# Side-chain replacements in a minibinder against a bacterial methyltransferase small domain-containing protein

Target, a bacterial methyltransferase small domain-containing protein: MSKQQSKKAKQLQESNQYKKAQPQNTQKQKNKQKQQKISGEQYFSAEPSSIDERRTLHVTLRDNDVTVQVSNGVFSTSRLDLGTSVLLKHAPKLPELGKFLDIGCGWGPISIALGLESPNAEIFAVDVNERALELTELNAKNAGLKHIHTSLVDDALKENNTLEFNNFDIIWSNPPIRVGKEILHNILLTWIPRLKVGGAAYLVVQKNLGSDSLITWLAENLGESYSVEKYASSKGYRVIEVLKK

Starting binder: SIMEIILKTFVSVAEKAAKGEATEEEKAYLRIMAKRLGKQIKENPKIAETLKELFDKSPEALKAFEKFLKEAQ

Structure prediction before any mutation:
């Protein structure tokens, strides 16, 4: 039953992987061209400028198969973003309870993954793009999730709201690197201090877009109350862990 | 714009600190962000203009910003 059967099963799996990879090349190329017309700054607009052309995707989010809607004006427009998939695969096991934050939720892949793994947690999803919040709400509802709270960033940051300081156990984010370093830094310095002591943020950043320099910068600018480490690396991405001590 | 939202958020917390109502966590945020904004004002005229407009409407927030910037150095 031994090594010969294991070797044959491995060979069959490798053959199937080659077959499945071939049909997507042309679709990926068309989707990449479509994405290049939509900048990261449009995904951070309160009202998207593109026509709302919704599509259905079947994706796996942290070992859960779900059916979701995506749109031209909401990141990511045609598939699960590779960085987001790296975050979802490598981020640590979630606590069963607590308050979790998804910064820049898009159509909701991170929020839905948080909710499916921790159905009794309170999940807060923020974006500047109203269409993104609508999609996150729709996709969460279709996944059977009742505890995902969406909000515009402006509303979430107003005083006396639900997003107070010392509030979040967990922050997961694929942050909008394409808005430029100054804006990205200010986003991170706005949200990370809202972690509870003992809370942690997991950020996914592409290596060739400066993930290692961002780790160093965060460690320097957050100070000794935080630890900032490379948590995982995969497929050209880093997962950065920021722990509030 | 997200930059305006971020700057308004900082000013709002600075106003809270000026009233003596800021928590220790809010004060820690103000030190971190004031240090960052102090550098950005020197390098980015758009951030400097936006902050000036906000501080013109809130002299107490300006006072708090200068205090926390000084503490962060």
């Amino acid at each position: 039953m031994s090594k010969q059967q294991s070797k044959k099963a491995k060979q069959l799996q490798e053959s199937n992987q080659y077959k499945k990879a071939q049909p997507q090349n042309t679709q990926k190329q068309k989707n990449k061209q479509k994405q290049q017309k939509i900048s990261g700054e449009q995904y951070f607009s309160a009202e998207p400028s593109s026509i709302d052309e919704r599509r259905t995707l079947h994706v796996t989010l942290r070992d859960n198969d779900v059916t979701v809607q995506v749109s031209n004006g909401v990141f990511s427009t045609s598939r699960l973003d590779l960085g987001t998939s790296v975050l979802l695969k490598h981020a640590p096991k979630l606590p069963e309870l607590g308050k979790f934050l998804d910064i820049g939720c898009g159509w909701g892949p991170i929020s839905i993954a948080l909710g499916l793994e921790s159905p009794n947690a309170e999940i807060f999803a923020v974006d500047v793009n109203e269409r993104a919040l609508e999609l996150t709400e729709l996709n969460a509802k279709n996944a059977g999730l009742k505890h995902i709270h969406t909000s515009l960033v402006d509303d979430a940051l107003k005083e006396n709201n639900t997003l107070e300081f010392n509030n979040f156990d967990i922050i997961w984010s694929n942050p909008p690197i394409r808005v430029g370093k100054e804006i990205l830094h200010n986003i991170l310095l706005t949200w990370i201090p809202r972690l509870k002591v003992g809370g942690a943020a997991y950020l996914v950043v592409q290596k060739n877009l400066g993930s290692d320099s961002l780790i160093t910068w965060l460690a320097e600018n957050l100070g000794e109350s935080y630890s900032v480490e490379k948590y995982a690396s995969s497929k050209g991405y880093r997962v950065i862990e920021v722990l509030k001590k | 714009s997200i930059m305006e939202i971020i700057l308004k958020t900082f000013v709002s917390v600075a106003e809270k600190a000026a009233k003596g109502e800021a928590t220790e966590e809010e004060k820690a945020y103000l030190r971190i962000m004031a240090k960052r904004l102090g550098k950005q004002i020197k390098e980015n005229p758009k951030i400097a203009e936006t902050l000036k407009e906000l501080f013109d409407k809130s002299p107490e927030a300006l006072k708090a910003f200068e205090k926390f910037l000084k503490e962060a150095q």

All structures and binding effects described here are computed, and none is measured.

## Design 1: Tyr29→Val

Tyr29, in the binder's second helix, rests against the target's Phe165 and Pro193. What happens to binding when the binder carries Tyr29→Val?

Prediction: Binding probably deteriorates sharply. The variant has no reliable modelled position on the target. Valine is hydrophobic, but likely too short to cover the surface that the aromatic ring reaches. The starting binder remains the running best.

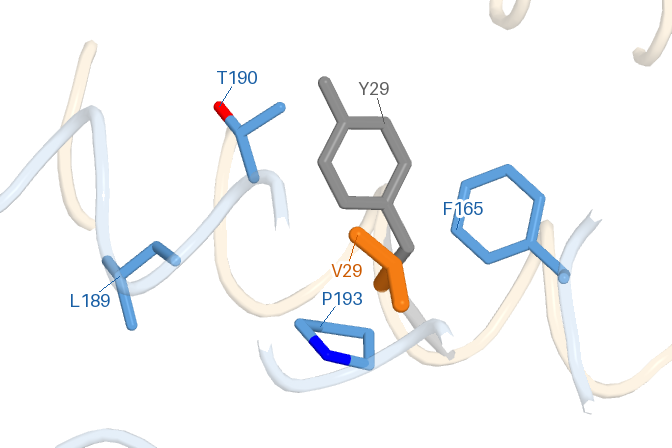
Tyr29→Val overlaid on the earlier pose, with the old side chain gray, the new one orange, and target Phe165, Leu189, Thr190 and Pro193 blue. Only one of the repeated predictions is pictured each time, with dashes for its possible hydrogen bonds; the discussion ignores those that don't recur across predictions.

## Design 2: Gln40→Tyr

Binder Gln40, further along the second helix, hydrogen-bonds to target Asn186. Would Gln40→Tyr strengthen the binder's grip?

Prediction: No, it is expected to weaken the grip greatly. No convincing bound arrangement emerges. A rigid, bulky ring probably cannot reproduce the hydrogen bond made by glutamine's flexible side chain.

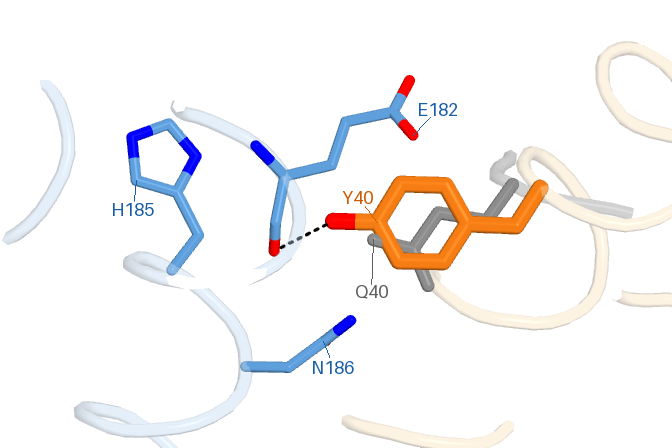
Gln40→Tyr beside target Glu182, His185 and Asn186.

## Design 3: Glu26→Met

Near the start of the second helix, binder Glu26 lies against Phe165 in a target loop. How does the Glu26→Met variant fare compared with the running best?

Prediction: It fares far worse. Methionine keeps a long side chain but removes the charge. The binder's placement is too uncertain for contacts to explain the loss.

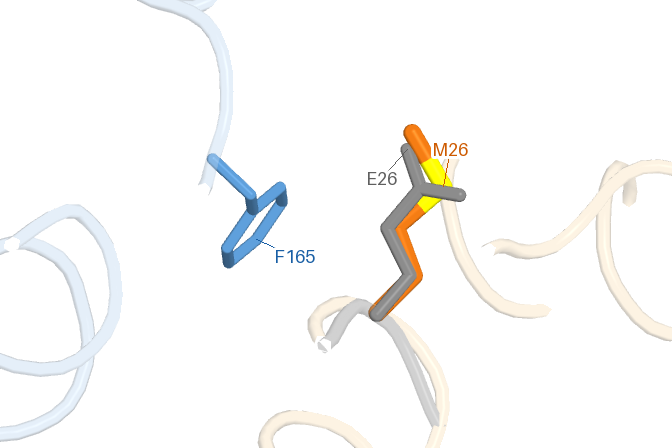
Glu26→Met overlaid on the earlier pose, next to target Phe165.

## Design 4: Glu25→Asp

The neighbouring binder residue, Glu25, touches the target's loop residue Asn166. Would one anticipate the Glu25→Asp variant to bind less well than the running best?

Prediction: No; one would anticipate much better binding. Asp25 forms a salt bridge with target Lys244, and binder Met33 gains contact with target Thr190. The shorter side chain may present the same negative charge in a better place and let the helix settle more snugly. This design becomes the running best, and Asp25 is carried forward.

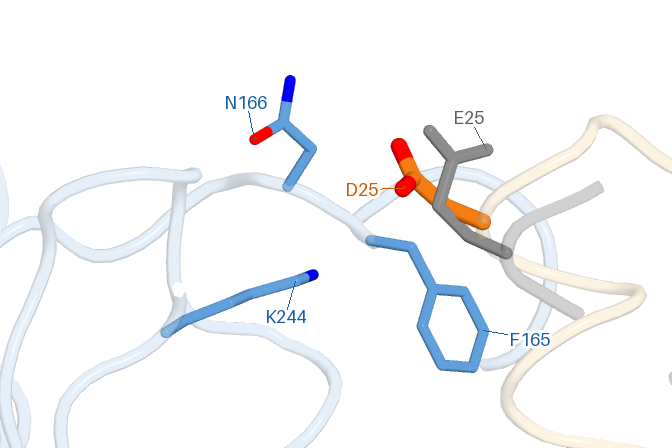
Glu25→Asp with target Phe165, Asn166 and Lys244.

## Design 5: Asn44→Ser

Asn44, in a binder loop, leans on target Glu182 and hydrogen-bonds to it. Is Asn44→Ser tolerated without loss of affinity?

Prediction: Yes, with computed affinity about unchanged. Ser44 only grazes Glu182, while binder Met3 picks up a contact with that residue. Either the hydrogen bond contributes little or the new contact offsets its loss. The running best keeps Asn44.

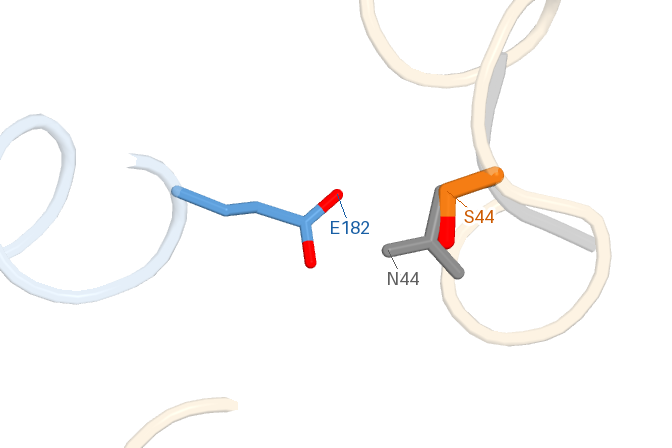
Asn44→Ser near target Glu182.

## Design 6: Val13→Leu

Val13, in the binder's first helix, makes only glancing contact with target Phe165. What happens to binding with Val13→Leu?

Prediction: Binding probably deteriorates a great deal, and the model of the complex is unreliable. Light contact need not mean spare room: the larger leucine may crowd the target or disturb the fit between the binder's own helices.

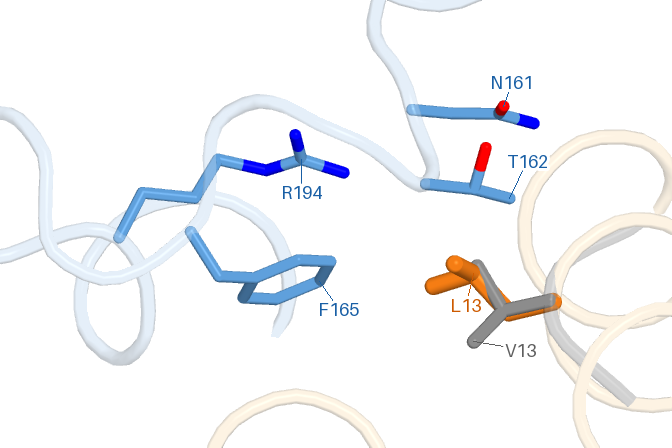
Val13→Leu overlaid on the earlier pose, with target Asn161, Thr162, Phe165 and Arg194.

## Design 7: Ile6→His

Binder Ile6, also in the first helix, nestles against Asn186 and Ile187 on a target helix. Would Ile6→His strengthen the binder's hold?

Prediction: No, the predicted hold is far weaker. The variant finds no well-defined position on the target. Histidine's flat, polar ring is probably a poor substitute for a branched hydrocarbon beside target Ile187.

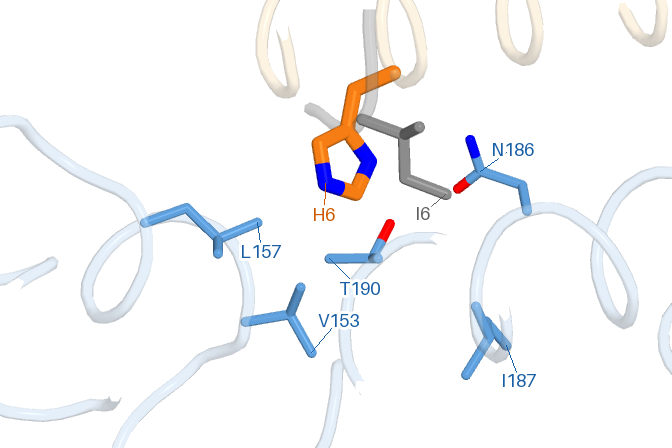
Ile6→His among target Val153, Leu157, Asn186, Ile187 and Thr190.

## Design 8: Ile5→Phe

Ile5, in the binder's first helix, sits against target Asp154. How does the Ile5→Phe variant compare with the running best?

Prediction: It fares much worse. Phe5 reaches target Val153, Leu157, Leu163, Thr190 and Trp191, and the binder shifts. Binder Thr9 now meets target Thr190, and binder Arg36 hydrogen-bonds to target Asn186. However, binder Met3, Tyr29 and Met33 lose their respective contacts with target Asn186, Pro193 and Thr190. The large ring seems to win local hydrophobic contact at the expense of the wider fit.

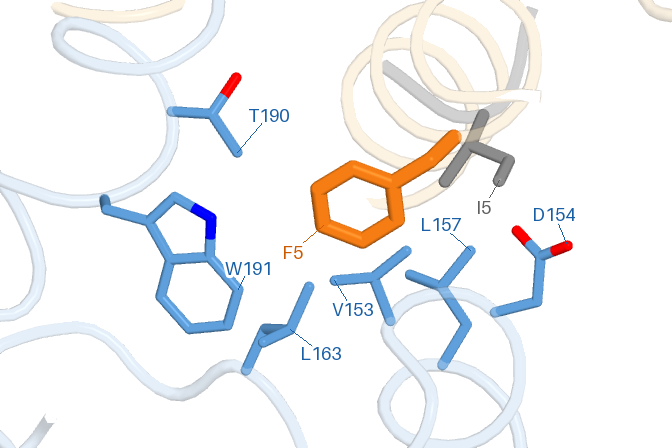
Ile5→Phe with target Val153, Asp154, Leu157, Leu163, Thr190 and Trp191.

## Design 9: Leu37→Asp

Leu37, in the binder's second helix, just brushes target Asn186. Would one anticipate weaker binding from Leu37→Asp?

Prediction: Yes, far weaker binding is anticipated. The binder cannot be placed with any certainty. Leucine may support the binder's hydrophobic core, where a charged aspartate would be costly to bury.

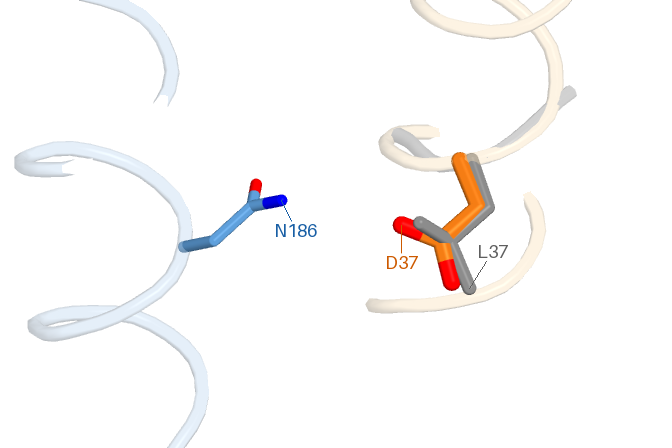
Leu37→Asp overlaid on the earlier pose, near target Asn186.

## Design 10: Gln40→Arg

In the running best, binder Gln40 touches target Glu182 and hydrogen-bonds to target Asn186. Is Gln40→Arg tolerated without loss of affinity?

Prediction: No, predicted affinity falls steeply. Arginine could in principle pair with Glu182, yet no dependable complex results. Since tyrosine also does poorly here, the site probably suits the size and hydrogen-bonding geometry of glutamine.

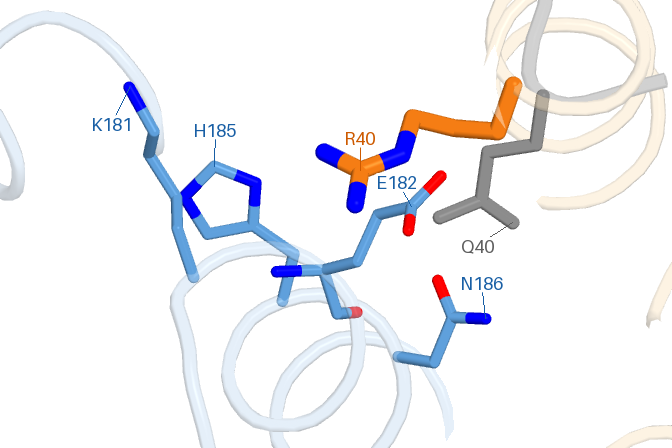
Gln40→Arg overlaid on the earlier pose, with target Lys181, Glu182, His185 and Asn186.

## Design 11: Ile6→Val

Binder Ile6 contacts target Asn186 and Ile187. What happens to binding when Ile6→Val trims the side chain by one carbon?

Prediction: Binding probably deteriorates severely. Val6 touches the same residues, but binder Met3 loses target Asn186 and binder Met33 loses target Thr190. Taken with the histidine result, this suggests that the position needs isoleucine's size and shape as well as its hydrophobicity.

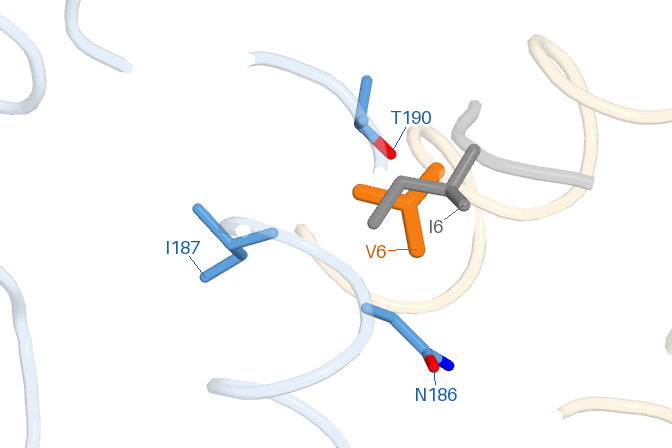
Ile6→Val against target Asn186, Ile187 and Thr190.

## Design 12: Glu26→Met alongside Asp25

With Asp25 in the binder, its neighbour Glu26 still rests on target Phe165. Would Glu26→Met strengthen the grip in this setting?

Prediction: No, the modelled grip is much weaker. Met26 keeps the contact with Phe165, but the binder moves and its Ile32 parts from target Leu222. The cost may lie in that change of seating.

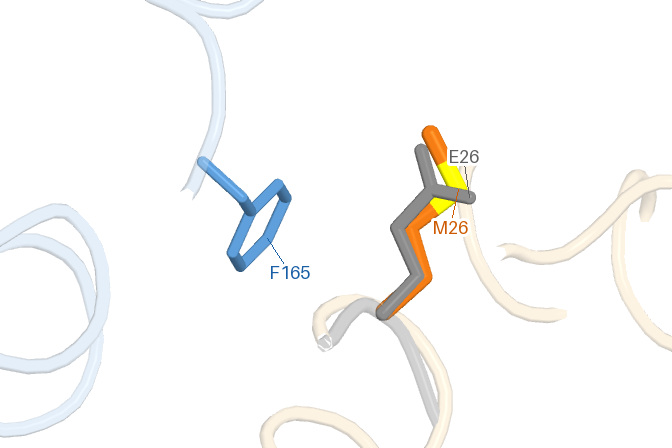
Glu26→Met beside target Phe165, with the old binder overlaid on the new pose.

## Design 13: Glu26→Asp

Glu26→Asp keeps the charge while shortening the binder side chain that meets target Phe165. How does this variant fare against the running best?

Prediction: It fares far worse. Asp26 makes no lasting contact with the target, and binder Tyr29 also loses Phe165. Reach appears to matter here, so the same shortening that helps at position 25 hurts one residue along.

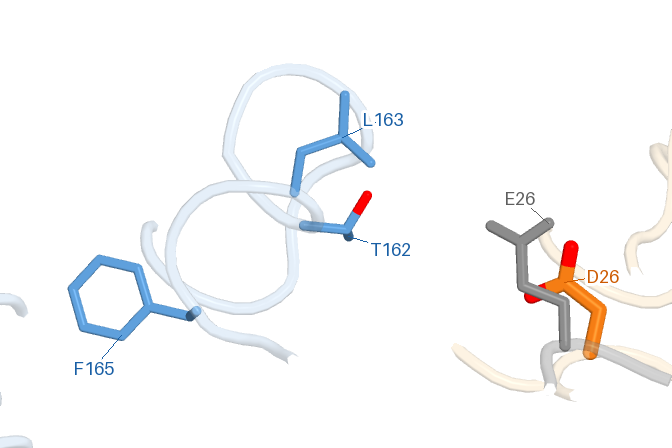
Glu26→Asp with target Thr162, Leu163 and Phe165.

## Design 14: Arg36→Asn

Arg36, in the binder's second helix, lies along target His185, Leu189 and Trp217 and hydrogen-bonds to that histidine. Would one anticipate the Arg36→Asn variant to bind less well?

Prediction: No; one would anticipate better binding. Asn36 hydrogen-bonds to target Asn186 instead and still touches Leu189 and Trp217, although binder Met3 loses its contact with Asn186. A compact, neutral amide may pair well with the target's amide while avoiding the cost of confining a long, charged side chain. This design becomes the running best, carrying Asp25 and Asn36 forward.

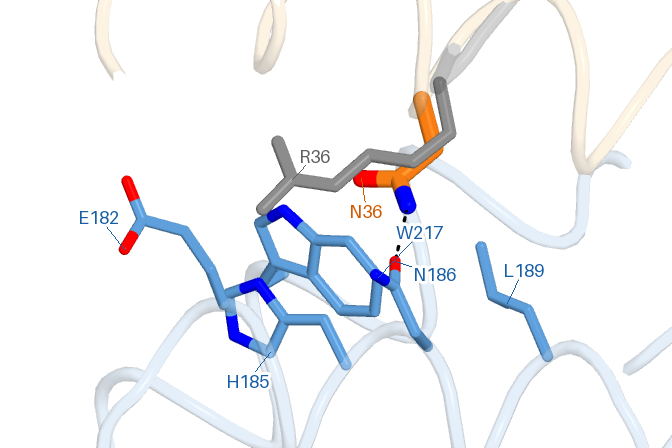
Arg36→Asn among target Glu182, His185, Asn186, Leu189 and Trp217.

## Design 15: Glu26→Met alongside Asp25 and Asn36

Binder Glu26 remains in contact with target Phe165 in the new running best. Is Glu26→Met tolerated here without loss of affinity?

Prediction: Yes, expected affinity is roughly unchanged. Met26 keeps the contact with Phe165. Only Asn36 distinguishes this variant from Design 12, so it may steady the binder enough to accept methionine. With no gain, the running best keeps Glu26.

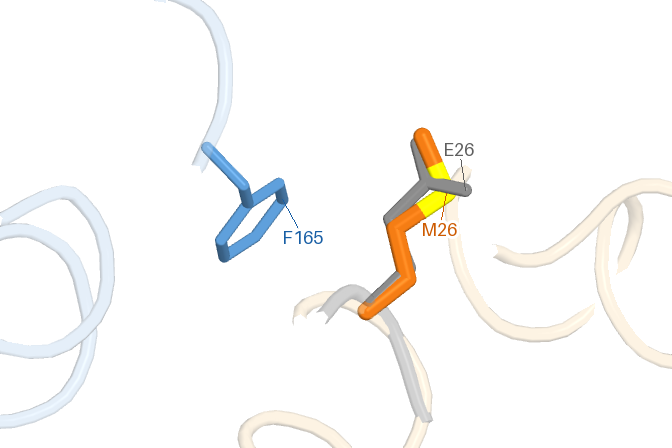
Glu26→Met next to target Phe165.

## Design 16: Asn44→Leu

The binder's loop residue Asn44 still touches and hydrogen-bonds to target Glu182. What happens to binding with Asn44→Leu?

Prediction: Binding probably stays level. Leu44 touches Glu182 without a hydrogen bond. Binder Gln40 stops leaning on Glu182, but the negative charge of binder Glu43 also no longer sits close to it, so lost contact and eased repulsion may cancel. The running best is unchanged.

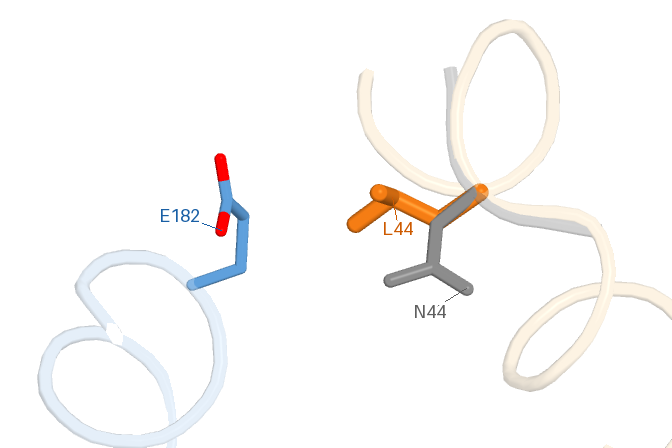
Asn44→Leu beside target Glu182.

## The overall best design

The best design carries Glu25→Asp and Arg36→Asn. It is predicted to bind far better than the starting binder, and its interface is modelled with confidence.

Final binder: SIMEIILKTFVSVAEKAAKGEATEDEKAYLRIMAKNLGKQIKENPKIAETLKELFDKSPEALKAFEKFLKEAQ

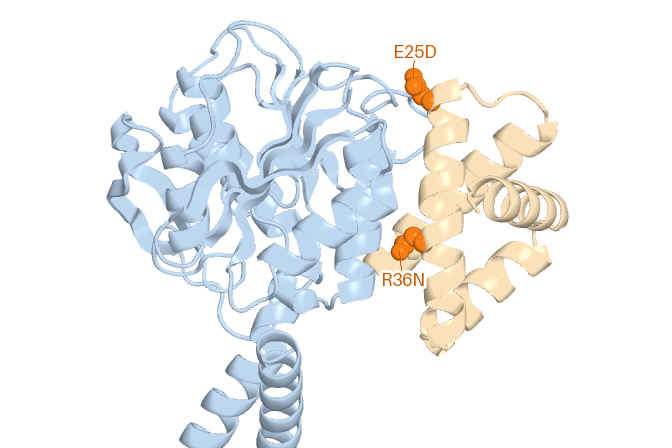
The whole final complex, with the target pale blue, the binder pale orange, and the side chains from Glu25→Asp and Arg36→Asn as orange spheres.

## What this target wants from a binder

The predictions favor closely fitted hydrophobic side chains. On the binder's first helix, isoleucine is preferred at position 6, against target Asn186 and Ile187, and at position 5, against target Asp154. On the second, Tyr29 supplies a broad ring for target Phe165 and Pro193. Binder Ile32 and Met33 cover target Leu189, though neither is varied here.

Around target Asn186, the predictions favor neutral amides that can hydrogen-bond to it: binder Asn36 and Gln40. Near target Phe165, they favor aspartate at binder position 25 and a longer side chain at 26, where glutamate is safest and methionine is tolerated only alongside Asn36. In the final model, Asp25 rests on Phe165 and its salt bridge to target Lys244 is not seen, so that bridge may not be the whole reason for its benefit. Binder position 44 is permissive, accepting serine or leucine.

The predictions argue against phenylalanine at binder position 5, leucine at 13, tyrosine or arginine at 40, histidine at 6, aspartate at 37, and shorter side chains at 6, 26 or 29. They favor preserving the fit of both helices over adding contacts at any single position.